# Mutating a minibinder against a MarR family regulator

The starting design was an 80-residue minibinder with three helices, modelled against a MarR family transcriptional regulator from Microbacterium.

Target sequence: MTSAAHPIDSAQAPAEGDPGRPERVARLVEQLRLVDAQLVRQRSSPSGFSDADRAVIRLILEETARGSEITPSFIAARLHLTPPAVTAIVDRLSRAGIATVSPHPTDRRKKLVTPLDDSIDADHVDPLTSRLRALAARLSPEDSAVIADFLQDVLTAISAR

Starting binder: SRSEDIRRQLLITLRNLAYLDRAFAATGDPAYDEARRRVREMIRELERVLRDGDDAEKRELAKRARRQAVALIFNGPNAQ

Helix 3 of the binder supplied most of the interface. Its V70, I73 and F74 lay on a patch formed by target F49, I57, I98 and V125, bordered by target R54, R58 and D126, while binder R66 formed a salt bridge with target D117. Helix 1 reached target R95, A96 and the stretch from S45 to S47, and helix 2 added a hydrogen bond to target S45.

All structures and outcomes described here were predicted by computation, and none was measured. Each mutant was compared with the parent sequence, meaning the best design up to that point.

## Q9→R/K63→V/P77→N

Binder Q9 grazed target L116, binder K63 grazed target D117 and S119, and the loop residue P77 had no stable partner. Predicted binding was sharply reduced, and the mutant could not be placed reliably on the target. Such light contacts did not explain so large a loss, and the parent sequence was kept.

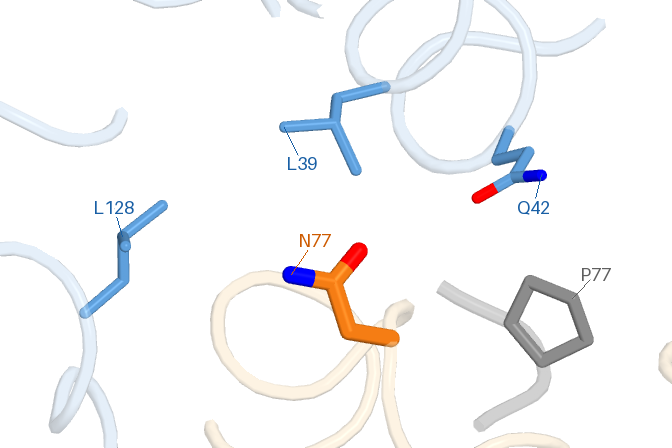
P77→N near target L39, Q42 and L128, with the mutant laid onto the parent's pose (old side chain gray, new orange, target residues blue). Only one of the repeated predictions is pictured each time, with dashes for its possible hydrogen bonds; the text counts only contacts that most of the models share.

## R15→Y/F74→E/N75→D

Binder R15 and N75 hydrogen-bonded to the backbone of target R95 and V125, respectively, while F74 nestled among target R54, I57, R58, V125 and D126. The mutant came out far behind in the prediction, with no convincing binding mode. Two carboxylates may have been costly beside a partly hydrophobic site containing target D126, although the mutations were not tested separately.

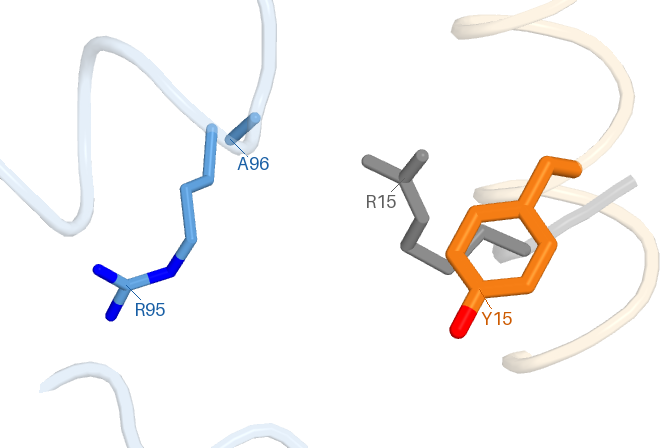
R15→Y beside target R95 and A96, with the mutant laid onto the parent's pose.

## A23→Y/I73→F

A23, on helix 1, brushed target P46. Binder I73 rested against target F49, I57 and I98, and its backbone hydrogen-bonded to target R54. This was a much poorer predicted binder, whose position remained unresolved. Both mutations added bulk, so crowding at either site was a plausible cause.

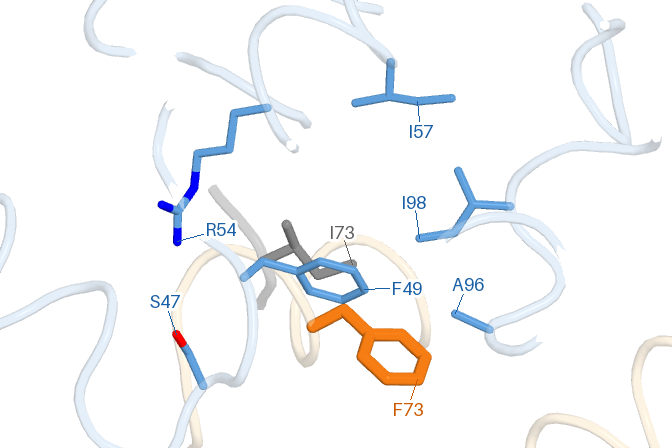
I73→F among target F49, R54, I57 and I98.

## T27→S/N75→M

T27, on helix 1, had no lasting contact, and N75, on helix 3, hydrogen-bonded to the backbone of target V125. The modelled interface improved greatly, and this mutant became the parent sequence.

The binder shifted, bringing S27 against target P46, while M75 found no steady partner. Binder N16 gained packing and a hydrogen bond to the backbone of target A96, and binder L20 met target S47, although the salt bridge to target D117 was lost. The benefit may have come from reseating helix 1, but neither mutation could be credited alone.

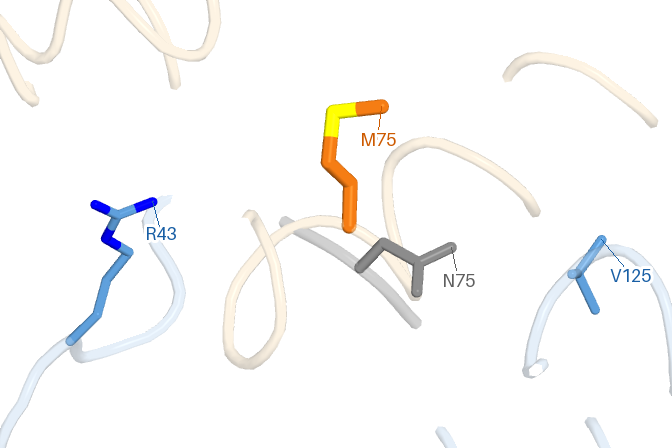
N75→M near target R43 and V125.

## A23→L/P77→R

Binder A23 lightly touched target P46 and S47, and binder P77 skimmed target R43. The mutant was inferior by the score. In a shifted pose, L23 reached target F49, while R77 hydrogen-bonded to the backbone of target Q42 but lay against target R43 and R54. Repulsion among the arginines, or the loss of helix 1 hydrogen bonds to target A96 and S47, may have outweighed the gains.

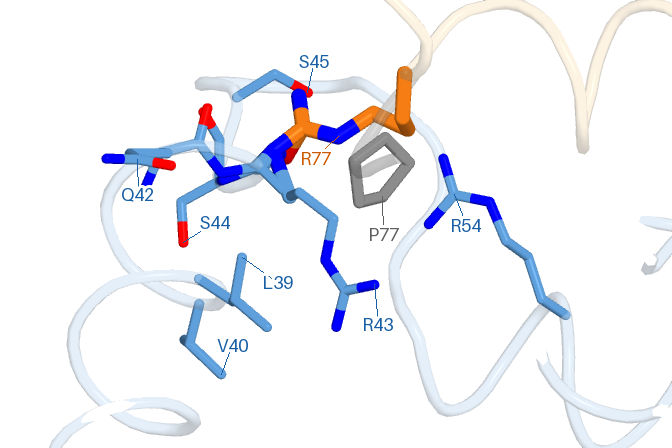
P77→R near target Q42, R43 and R54.

## Y32→A

Y32, on helix 2, leaned on target P46. Predicted binding was essentially unchanged, and the parent sequence kept its tyrosine. Alanine only grazed that proline, and as the binder shifted, its N16 hydrogen bond moved from the backbone of target A96 to that of R95. New helix 1 contacts may have compensated for the missing ring.

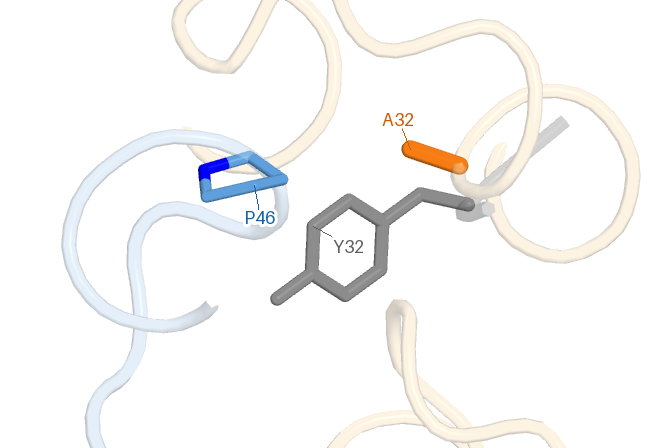
Y32→A beside target P46, with the old binder laid onto the new pose.

## G76→V

G76, in the loop after helix 3, made marginal contact with target S45. Predicted binding was reduced, even though valine gained packing against target R43. Glycine allows backbone angles that a branched residue disfavors, so loop strain may have cost more than the contact returned.

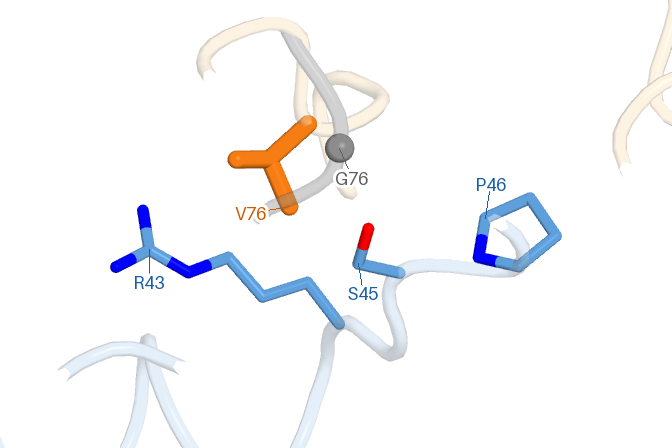
G76→V near target R43, S45 and P46.

## A69→Y/V70→I/L72→F

Of these helix 3 residues, only V70 consistently touched the target, at I98 and I120. The mutant came out ahead in the prediction, and all three mutations were carried forward.

I70 lay against target I98 and V125, Y69 brushed target F49, A96 and I98, and F72 had no regular contact. The pose shifted, trading some helix 1 contacts for others and letting binder R66 hydrogen-bond to the backbone of target G97. Together, the larger side chains probably fitted the hydrophobic patch better.

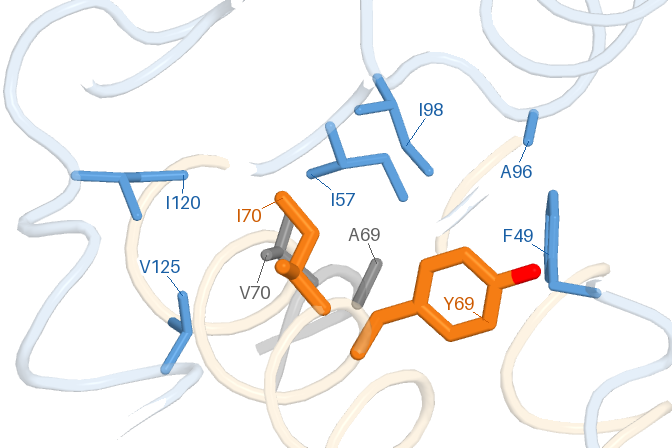
V70→I and A69→Y with target F49, A96, I98, I120 and V125.

## Y32→L/Y69→R/I73→F

Binder Y32 touched target P46 and hydrogen-bonded to the backbone of target Q42. Y69 skirted the hydrophobic patch, and I73 sat on target F49 and I57. The mutant was far inferior by the score, and no dependable pose emerged. Both mutants containing I73→F had now behaved this way, suggesting too little room for a ring, though the accompanying mutations could also have been responsible.

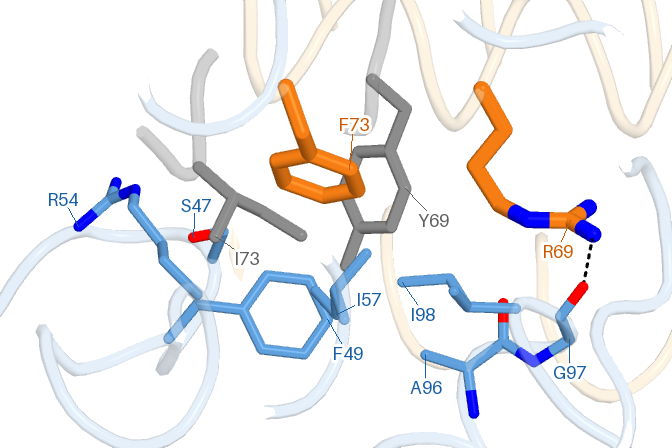
I73→F and Y69→R with target F49, R54, I57, A96 and I98.

## Y69→V

Binder Y69 made only glancing contact with target F49, A96 and I98. With valine in its place, the modelled interface deteriorated. V69 made no sustained contact, and binder I73 lost its packing on target I57. The tyrosine therefore seemed to matter more than its light contacts implied, perhaps by helping to seat helix 3.

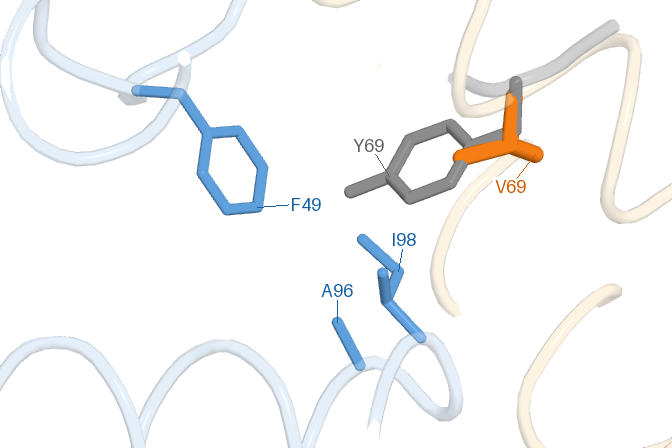
Y69→V near target F49, A96 and I98.

## F74→Y

Binder F74 occupied the site lined by target R54, I57, R58, V125 and D126. Adding a hydroxyl greatly reduced predicted binding. Y74 hydrogen-bonded to target D126 and, through its backbone, to target R54, but lost contact with I57. Binder A71 and M75 also came away from target V125 and P127. Accommodating the polar group probably displaced the ring, showing how new hydrogen bonds can accompany a worse fit.

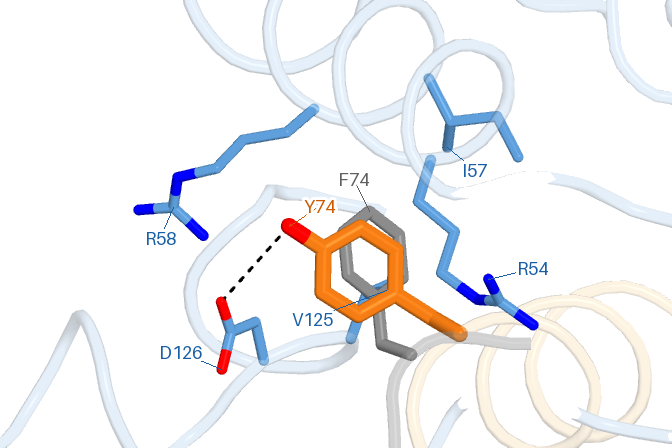
F74→Y among target R54, I57, R58, V125 and D126.

## L10→F

L10, on helix 1, had no persistent contact with the target. The mutant was a better predicted binder and became the parent sequence. F10 had no such contact either, so the interface offered no explanation. An effect on the binder's internal packing was one possibility.

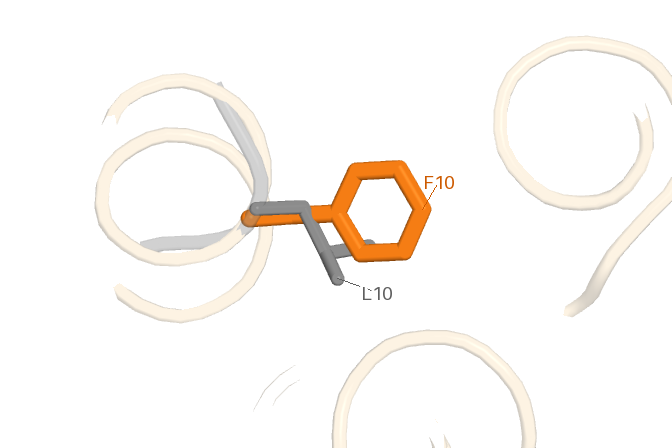
L10→F, with no target residue close enough to be drawn.

## F74→I/Q80→A

Binder F74 spanned target R54, I57, R58, V125 and D126, while the terminal Q80 grazed target H124 and P127. This mutant fell behind in the prediction. I74 retained only target V125 and D126, and A80 had no steady partner. Isoleucine probably lacked the reach to bridge the site, although Q80→A may have contributed.

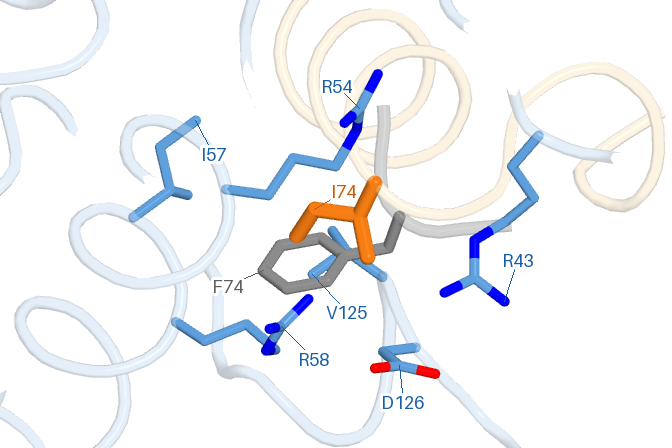
F74→I with target R54, I57, R58, V125 and D126.

## N16→R/R67→K/A71→Q

Binder N16 hydrogen-bonded to the backbone of target A96. On helix 3, R67 lay along target I120 and H124, and A71 met target V125. The modelled interface deteriorated severely.

The binder adopted a different pose, in which R16 formed a salt bridge with target D117 and hydrogen bonds to target S119 and the G97 backbone. K67 and Q71 made no stable contacts. The new polar interactions apparently could not replace the helix 3 packing.

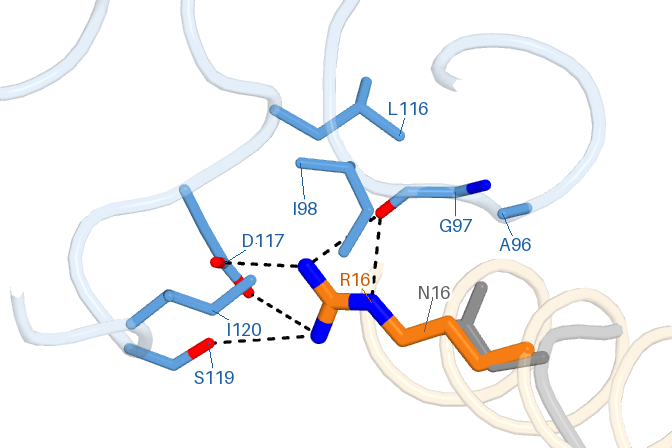
N16→R near target A96, G97, D117 and S119, with the old binder laid onto the new pose.

## Q9→F/R67→A

Binder Q9 rested on target L116, and binder R67 on target I120 and H124. The result was a far poorer predicted binder. F9 still touched target L116, but A67 kept only I120. Binder M75 also lost target P127 and L128, and Y32 lost its hydrogen bond to target Q42. Shortening residue 67 may have loosened this edge, though its effect was not isolated.

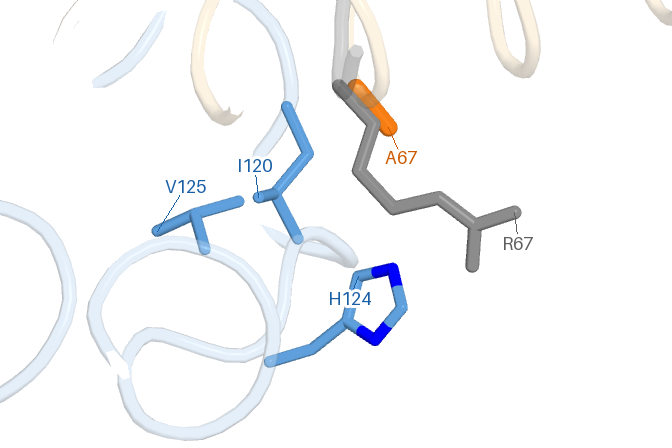
R67→A beside target I120, H124 and V125.

## A71→I

The methyl group of binder A71 sat against target V125. Predicted binding was reduced by the mutation. I71 touched both target H124 and V125, but binder R67 lost target H124, M75 lost target L128, and Y32 lost its bond to target Q42. The extra bulk seemed to win one contact at the expense of others.

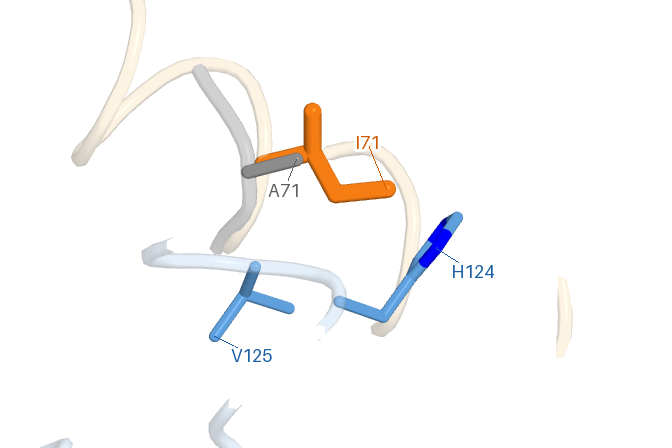
A71→I beside target H124 and V125.

## K63→D/F74→Y

Binder K63 lay against target D117, and F74 filled its site between target I57 and V125. The mutant finished far behind in the prediction. D63 put a negative charge near target D117, which gained a salt bridge with binder R67. Y74 again hydrogen-bonded to target D126 and lost I57. Tyrosine alone had already caused a large loss, so any added cost of charge repulsion was uncertain.

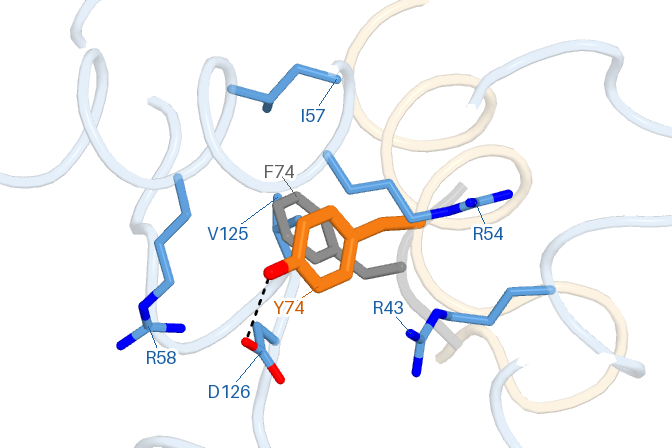
F74→Y with target R43, R54, I57, R58, V125 and D126.

## The resulting design: L10→F/T27→S/A69→Y/V70→I/L72→F/N75→M

The best design overall was the parent sequence established by L10→F. It was a far better predicted binder than the starting design, with a confidently modelled interface.

Final binder: SRSEDIRRQFLITLRNLAYLDRAFAASGDPAYDEARRRVREMIRELERVLRDGDDAEKRELAKRARRQYIAFIFMGPNAQ

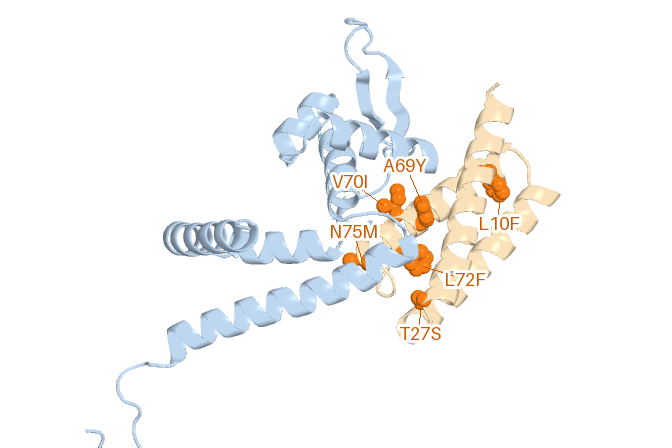
The whole final complex, with the target pale blue, the binder pale orange and side chains that differ from the start as orange spheres.

## What this target wants from a binder

The predictions favored a hydrophobic face on helix 3, laid across target F49, I57, I98 and V125. The clearest preference was for phenylalanine at binder position 74, reaching from target I57 to V125 and D126. Tyrosine outperformed valine at 69, and small alanine outperformed isoleucine at 71. Isoleucines at 70 and 73 completed the face, with M75 against target P127 and L128, although these were never varied alone.

Around that core, the favored design placed the long, basic side chains of K63, R66 and R67 along target L116, D117, I120 and H124. Binder I12 and N16 held target A96, while binder A23, F24 and Y32 surrounded target P46, with Y32 replaceable by alanine. The predictions also preferred phenylalanine at binder position 10 and glycine at 76.

They disfavored a hydroxyl at binder position 74, extra bulk at 71 and valine at 76. Less certainly, because the mutations came in groups, they argued against a ring at 73, a shorter residue at 67, and like charges beside target R43, R54, D117 or D126. Overall, they favored preserving helix 3 packing over adding hydrogen bonds or salt bridges at its expense.